Biochemist: The surface our nanobody covers on UPF0301 protein EFL95_06340, from Actinomycetes, combines strands and loops, with hydrophobic and charged side chains.

The target is: MEPVAGSLLVAAPTLADPNFARTIVLLLDAGNDGALGVVLNRPTELAVSSVLEPWAEVVSGPDVLFQGGPVETDSALAVADVAESWAEGEEPVGWRRVFASTGLVDLDAPVELLAPAFSSLRIFAGYAGWSAGQLEDEIAEGAWYVVPAEAGDPFLDDPSGLWSTVLRRQGGQLAMLATMPAEPGLN

The starting binder is: EVQLVESGGGVVQPGGSLRLSCAASGFPLRYYGMHWVRQAPGKGPEWVSSINSFEGDTLYADSVKGRFTISRDNSKNTLYLQMNSLRPEDTALYYCARTRFIGFGFSYDPGSFAYSSQGTLVTVSS

Predicted complex (target, then binder):
């Protein structure tokens, strides 16, 4: 599968980089100039209320920042799900579609204006970035599997099972990888 | 580290044109909202124009609509302001600025900046 906005990157079991081991990355942009994504399954202990207080009652649980990746960890970005009644080509104010009903949120906008459209919201500190050709090389080296995202993927209360869940829903050899322990040789 | 360095200022007669450049480093320009701001001698800062992330939608102050064009070249990580039909009241220090967050850059506060450059002087005089 070609990596595009709305794809998931699934870290291969052998990917040992501490920034990405056992991660699921949602691609927000991907093209000839590089790619941008957020790690979906690394919640932090930093409460949203401590850094982005107006958004604290709007985020999906848990109400903490998630670590989106190693780049610009002092900055933030957010994704939100909107009601399916928003047709393709219609976008609420301050929201830009990435895939299906999931899109980017304008965190600079007043929360009261935006929040009524959102059914789910997640805020990330930092992001994952790839320069031109880099993601394609990493995929060719077997570091990532590329699979479709589903609308609920960014918003799980407990994302600890997300890596396995995404692999299992693919079936076949990818589903078999979901049975591998986090540290090979255990169990 | 985030750095913004602009150039292209100078002296021009009324009705003339200039193109300002703002070279960005330390972040990928296409994912942030970018702005041009100006400050005339003895005055506070005035927002001029914005370009949002991704799609590159643009917004302009009423005082410059139809005369100025904001654009960017993501492959060169550079923002531009093409200024045509310049007037004496356009005389100012012009600087570029980046939004706080990845995303739109067009929020309900287009002057909300995390980073800005030093500026390049534009003087329009007869």
């Amino acid at each position: 599968m070609e990596p595009v906005a709305g794809s998931l990157l699934v870290a291969a079991p052998t990917l040992a980089d501490p920034n990405f081991a056992r991660t699921i990355v949602l691609l927000l942009d991907a093209g000839n100039d590089g790619a941008l994504g957020v790690v979906l399954n690394r919640p932090t202990e930093l409460a949203v209320s401590s850094v982005l207080e107006p958004w604290a009652e709007v985020v999906s649980g848990p109400d903490v920042l998630f670590q989106g990746g190693p780049v610009e960890t002092d900055s933030a970005l957010a994704v939100a799900d909107v009601a399916e009644s928003w047709a393709e080509g219609e976008e609420p104010v301050g929201w830009r579609r990435v895939f299906a009903s999931t899109g980017l949120v304008d965190l600079d906008a007043p929360v009261e204006l935006l929040a009524p459209a959102f059914s789910s919201l997640r805020i990330f500190a930092g992001y994952a970035g790839w320069s031109a050709g880099q993601l394609e090389d990493e995929i060719a080296e077997g570091a990532w599997y590329v699979v479709p995202a589903e609308a609920g993927d960014p918003f799980l209360d407990d994302p600890s099972g997300l890596w396995s869940t995404v692999l299992r829903r693919q079936g076949g050899q990818l589903a078999m990888l979901a049975t591998m322990p986090a540290e090979p040789g255990l169990n | 580290e985030v750095q913004l360095v602009e150039s292209g200022g100078g002296v021009v007669q009324p009705g003339g044109s200039l193109r300002l450049s703002c070279a960005a480093s330390g972040f990928p320009l296409r994912y942030y909202g970018m702005h041009w701001v100006r400050q005339a001698p003895g005055k506070g800062p005035e927002w001029v124009s914005s370009i949002n992330s991704f799609e590159g939608d643009t917004l302009y102050a009423d005082s410059v609509k139809g005369r100025f064009t904001i654009s960017r070249d993501n492959s060169k990580n550079t923002l531009y302001l093409q200024m045509n039909s310049l007037r004496p009241e356009d005389t100012a220090l012009y600087y570029c600025a980046r939004t706080r967050f990845i995303g739109f850059g067009f929020s309900y506060d287009p002057g909300s900046f995390a980073y800005s450059s030093q500026g390049t002087l534009v003087t329009v005089s007869s």

Structural biologist: Every structure and binding outcome here is computed, and none is measured. Numbering is sequential along each chain, without an antibody scheme.

Biochemist: The first candidate gives the binder phenylalanine in place of Tyr31, arginine in place of Phe106, and glycines in place of Ser107 and Tyr108. What happens to binding?

Structural biologist: Predicted binding decreases. Without its hydroxyl, residue 31 loses the hydrogen bond to target Asp29, and Gly107 gives up contact with target Asp108. Either loss could matter. The starting design remains the current lead.

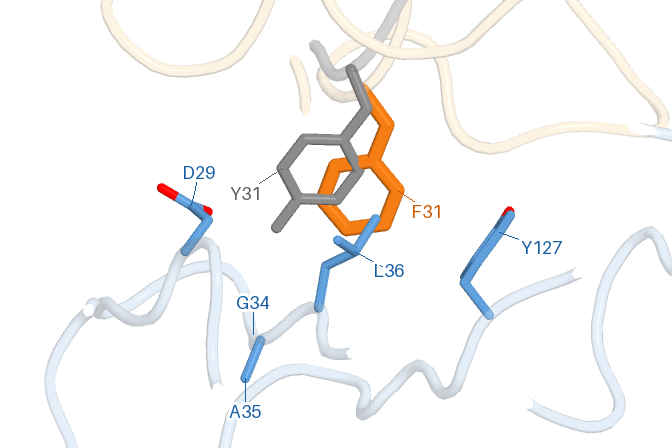
Phenylalanine in place of Tyr31 near target Asp29 and Leu36, with the old side chain gray, the new orange and target residues blue. Dashes in these pictures mark polar contacts in a single prediction; some don't hold up in repeat predictions, and the text doesn't count them.

Biochemist: Is it bad news to put aspartate in place of Glu55, tyrosine in place of Phe101 and serine in place of Gly105?

Structural biologist: Neither good nor bad, by prediction, so they aren't kept. Asp55 preserves the salt bridge to target Arg96, and Tyr101 packs like phenylalanine. Elsewhere, binder Phe106 gains contacts while Arg98 loses its bridge to target Glu72.

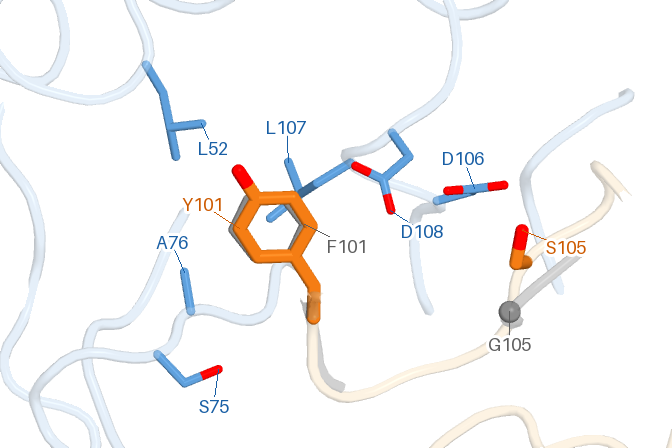
Tyrosine in place of Phe101 and serine in place of Gly105, near target Leu52 and Asp106.

Biochemist: Would asparagine in place of Arg30, leucine in place of Phe101 and glycine in place of Ser107 compromise the hold?

Structural biologist: Yes, severely, in the model. The original residues touch target Asp29, Leu52 and Asp108, among others, but this candidate can't be placed reliably, and no single change can be blamed.

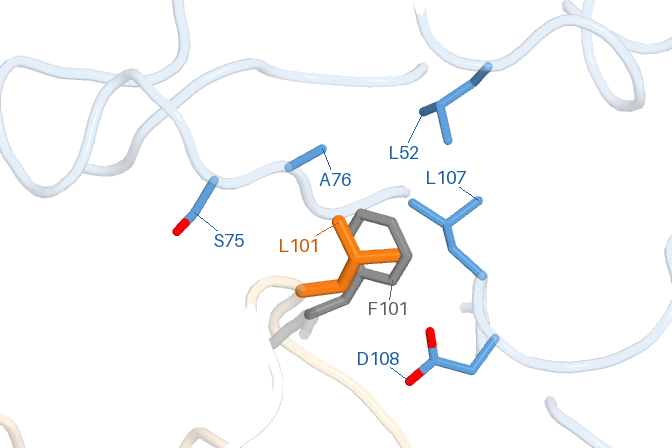
Leucine in place of Phe101, near target Leu52 and Leu107.

Biochemist: What happens with just glycine in place of Ile102?

Structural biologist: Predicted binding falls sharply, and no trustworthy arrangement emerges. Isoleucine lies against target Leu36, Leu77 and Tyr127, so removing its side chain probably removes a hydrophobic anchor.

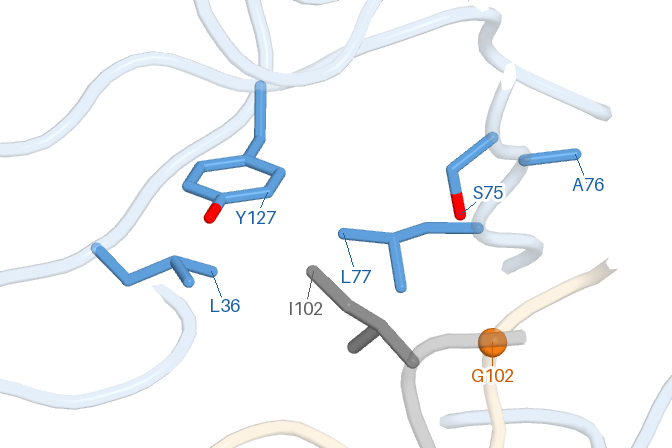
Glycine in place of Ile102, near target Leu36, Leu77 and Tyr127.

Biochemist: Is tyrosine in place of Phe101 bad news on its own?

Structural biologist: No, it's computed to be about neutral. Either ring rests on target Leu52, Ala76, Leu107 and Asp108, so the hydroxyl seems to add little. The current lead stands.

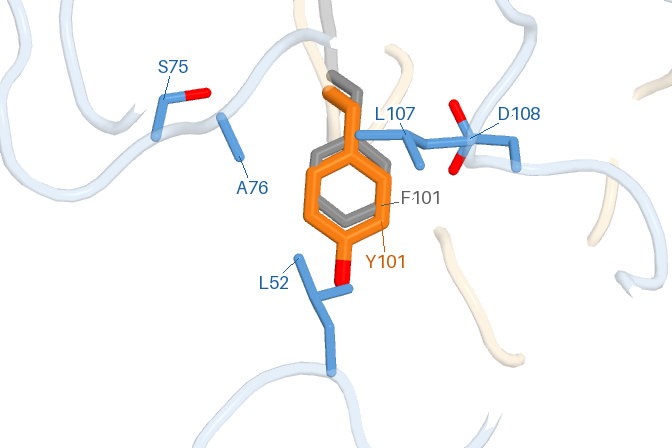
Tyrosine in place of Phe101, near target Leu52 and Leu107.

Biochemist: Would the hold suffer with arginine in place of Tyr32, glycine in place of Ser53, aspartate in place of Glu55 and tyrosine in place of Phe101?

Structural biologist: Unlikely; it's predicted to tighten, and this becomes the current lead. Arg32 turns a hydrogen bond with target Glu72 into a salt bridge and adds a hydrogen bond to target Ser75. That charge pairing may help, though it isn't isolated. Asp55 and Tyr101 keep their predecessors' partners, and Gly53 has none.

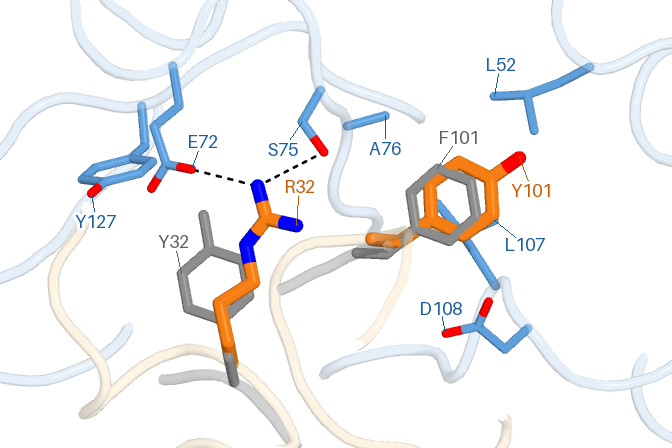
Tyrosine in place of Phe101 and arginine in place of Tyr32, near target Leu52 and Glu72.

Biochemist: What does arginine in place of Phe106 do alone?

Structural biologist: Modelled binding increases, and the change is kept. Both residues only graze target Asp106, so their own contacts don't explain it. Binder Arg100 and Tyr101 gain backbone hydrogen bonds to target Asp108, suggesting an indirect effect on the loop.

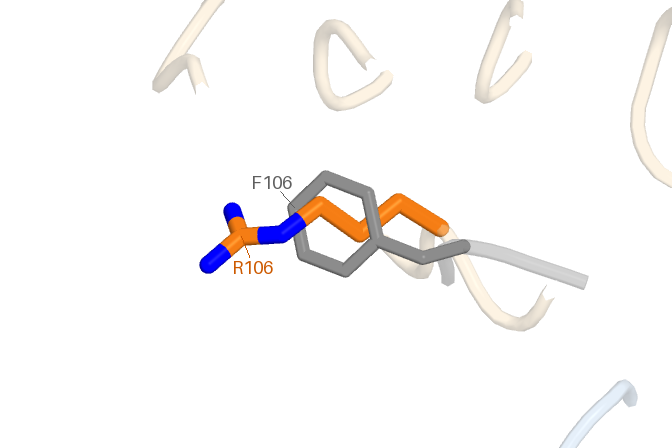
Arginine in place of Phe106, with no target residue close enough to draw.

Biochemist: Are valine in place of Leu29, serine in place of Gly105 and aspartate in place of Ala114 bad news?

Structural biologist: No, the prediction is good news, and all three join the current lead. Ser105 hydrogen-bonds to target Asp108, while the other two make no lasting contact. Binder Arg100 trades backbone hydrogen bonds for a salt bridge to that aspartate, and binder Asp57 pairs with target Arg96. The same serine appears in an earlier neutral candidate, so any benefit may depend on context.

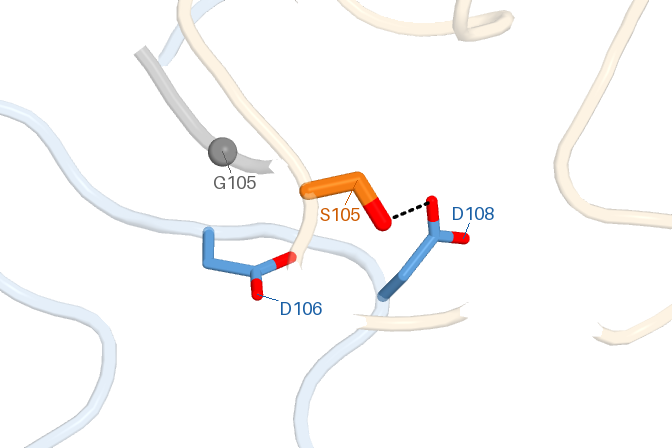
Serine in place of Gly105, near target Asp106 and Asp108.

Biochemist: Would tyrosine in place of Arg32, phenylalanine in place of Tyr101, and serines in place of Asn52 and Gly111 loosen the hold?

Structural biologist: Yes, that's the prediction. Tyr32 only brushes target Glu72, losing the salt bridge and the bond to target Ser75. That seems the likeliest cause, since contacts at the other changed positions hardly shift.

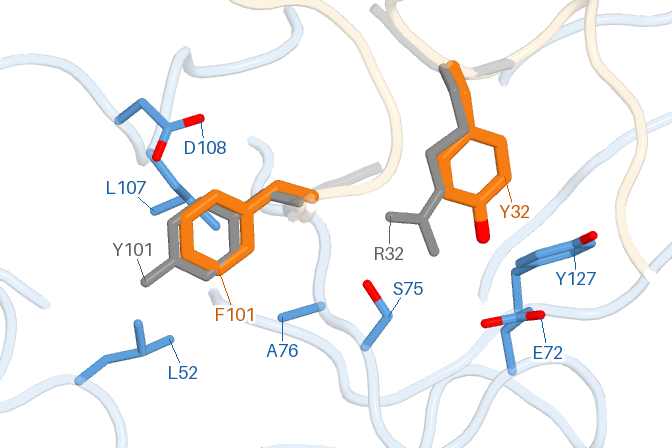
Phenylalanine in place of Tyr101 and tyrosine in place of Arg32, near target Leu52 and Glu72.

Biochemist: What happens with tyrosine in place of Ser112?

Structural biologist: Predicted binding stays put, so serine remains. The ring makes fuller contact with target Asp108, but laying it against a charged loop residue apparently earns little.

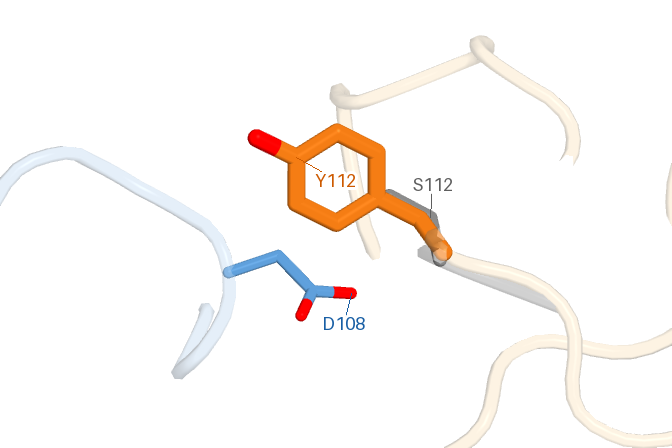
Tyrosine in place of Ser112, near target Asp108.

Biochemist: Is phenylalanine in place of Tyr101, alone, bad news?

Structural biologist: Neither good nor bad, the model says. Both rings cover target Leu52, Leu107 and Asp108, and phenylalanine's extra contact with target Ala76 brings no evident advantage. Tyrosine stays.

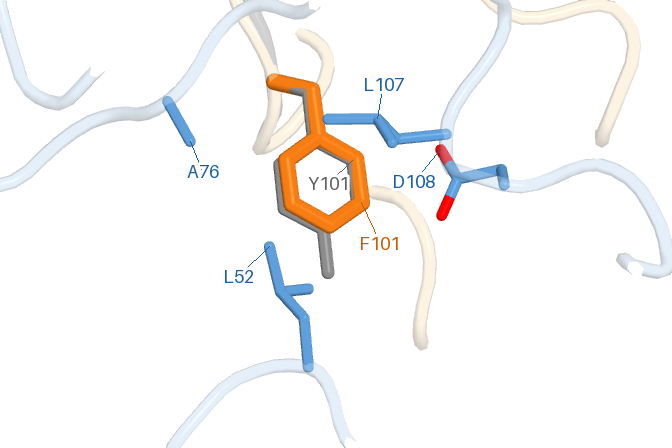
Phenylalanine in place of Tyr101, near target Leu52, Ala76 and Leu107.

Biochemist: Would glycine in place of Tyr101 compromise the hold?

Structural biologist: Yes, a large loss is expected. The ring's packing disappears, leaving a glancing contact with target Ala76, and binder Arg100 loses its salt bridge. The target's two leucines here seem to need a substantial hydrophobic partner.

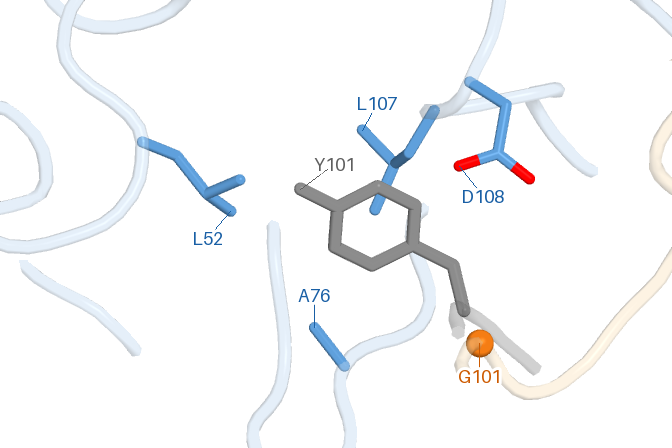
Glycine in place of Tyr101, near target Leu52 and Leu107.

Biochemist: What about tyrosine in place of Asp55, glutamine in place of Phe104 and lysine in place of Ser105?

Structural biologist: Computed binding drops steeply. Phe104 spreads across target Gly94, Trp95, Arg96, Leu104, Val105 and Asp106, whereas polar glutamine reaches only that glycine and arginine. Tyr55 also forfeits the salt bridge to target Arg96. These losses presumably outweigh Lys105's new bridge to target Asp108.

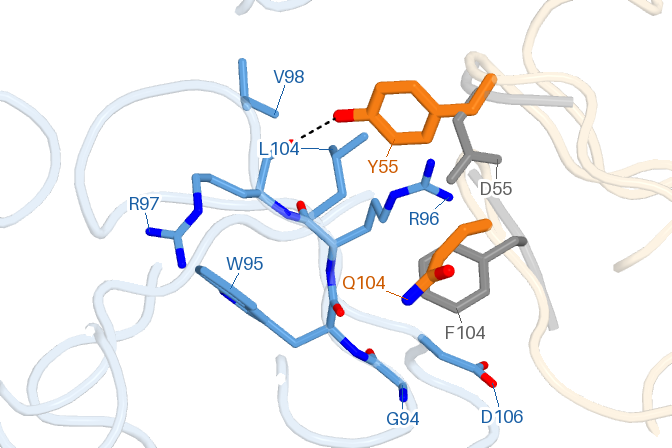
Glutamine in place of Phe104 and tyrosine in place of Asp55, near target Trp95 and Arg96.

Biochemist: Is tyrosine in place of Arg100 bad news?

Structural biologist: Yes, predicted binding weakens. Tyrosine makes hydrogen bonds involving backbone with target Asp74 and Ser75, but these apparently can't replace the charge pairing with target Asp108. Binder Arg32 also loses its bond to target Ser75.

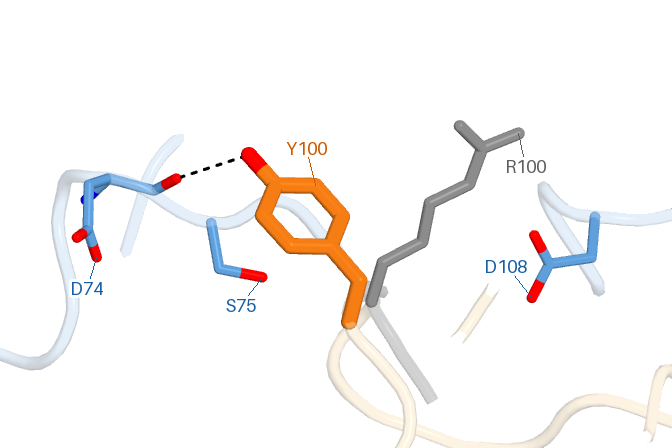
Tyrosine in place of Arg100, near target Asp74, Ser75 and Asp108.

Biochemist: Would the hold suffer with valine in place of Phe27, isoleucine in place of Arg32, tryptophan in place of Tyr101 and lysine in place of Arg106?

Structural biologist: Yes, greatly, by prediction. Ile32 loses touch with target Glu72 and Ser75, and the salt bridges of binder Asp57 and Arg100 vanish. Trp101 still covers the target's leucines, Val27 meets target Glu72, and Lys106 keeps a backbone bond. Lost charge pairs are a plausible cause, though tryptophan's bulk could contribute.

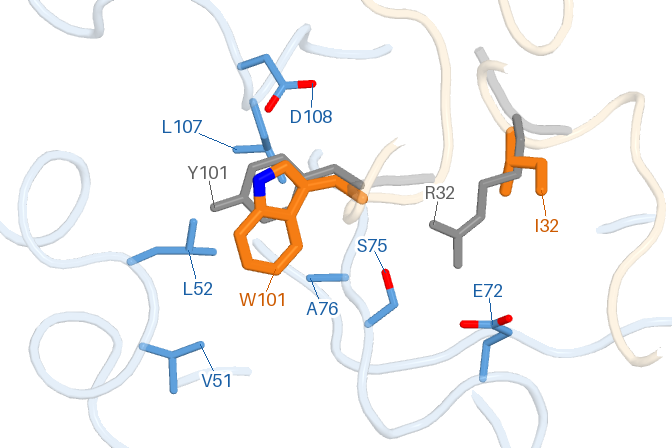
Tryptophan in place of Tyr101 and isoleucine in place of Arg32, near target Leu52 and Glu72.

Biochemist: What happens with isoleucine in place of Pro28, glutamine in place of Asp57, phenylalanine in place of Tyr101 and lysine in place of Ser105?

Structural biologist: Modelled binding decreases sharply. Gln57 reduces the salt bridge with target Arg96 to a hydrogen bond, and Lys105 loses serine's bond to target Asp108. Ile28 gains packing against target Tyr127, though losing proline may loosen its loop. Phenylalanine is neutral alone, so suspicion falls on the other three.

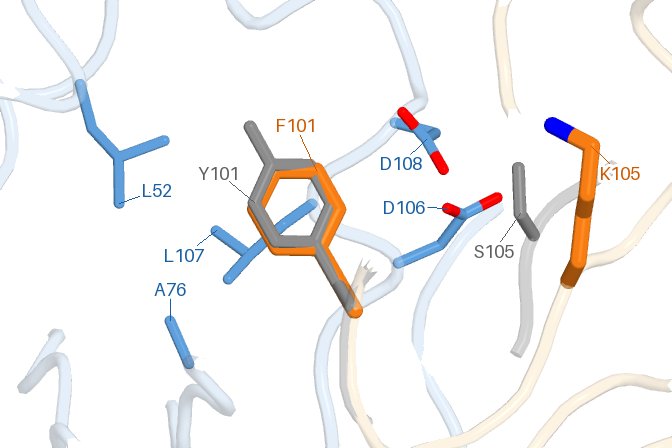
Phenylalanine in place of Tyr101 and lysine in place of Ser105, near target Leu107 and Asp108.

Biochemist: Which design comes out best?

Structural biologist: The current lead, carrying Val29, Arg32, Gly53, Asp55, Tyr101, Ser105, Arg106 and Asp114. It's predicted to bind far better than the start, with a confidently modelled interface.

Its sequence is: EVQLVESGGGVVQPGGSLRLSCAASGFPVRYRGMHWVRQAPGKGPEWVSSINGFDGDTLYADSVKGRFTISRDNSKNTLYLQMNSLRPEDTALYYCARTRYIGFSRSYDPGSFDYSSQGTLVTVSS

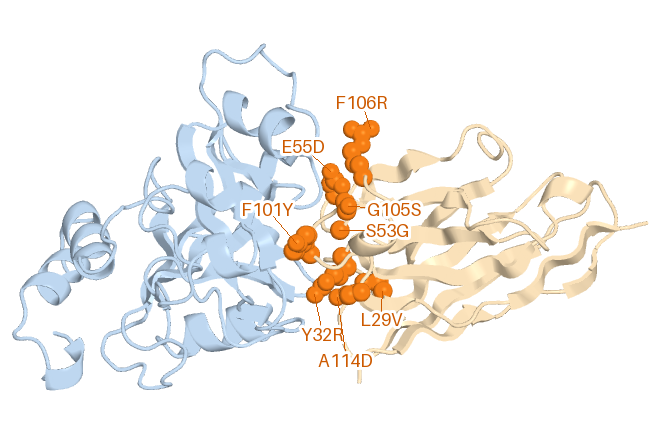
The final complex, with the target pale blue, the binder pale orange and side chains that differ from the start as orange spheres.

Biochemist: So what does this target want from a binder?

Structural biologist: The predictions favor a hydrophobic center with complementary charges around it. In the binder, that means phenylalanine or tyrosine at 101, isoleucine at 102 and probably phenylalanine at 104, whose evidence comes from a combined change.

Around those, they favor arginines at 32 and 100, facing target Glu72 and Asp108, and acidic residues at 55 and 57, facing target Arg96. Arginine is preferred over phenylalanine at 106, perhaps indirectly. Binder Arg30 and Tyr31, which engage target Asp29, and the small hydrogen-bonding Ser105 also look worth keeping, though most of these polar positions are changed only in groups.

The predictions discourage glycine at 101 or 102 and, less certainly, a polar residue at 104 or lysine at 105. They also disfavor trading salt bridges for neutral contacts, even when the replacement still touches the target.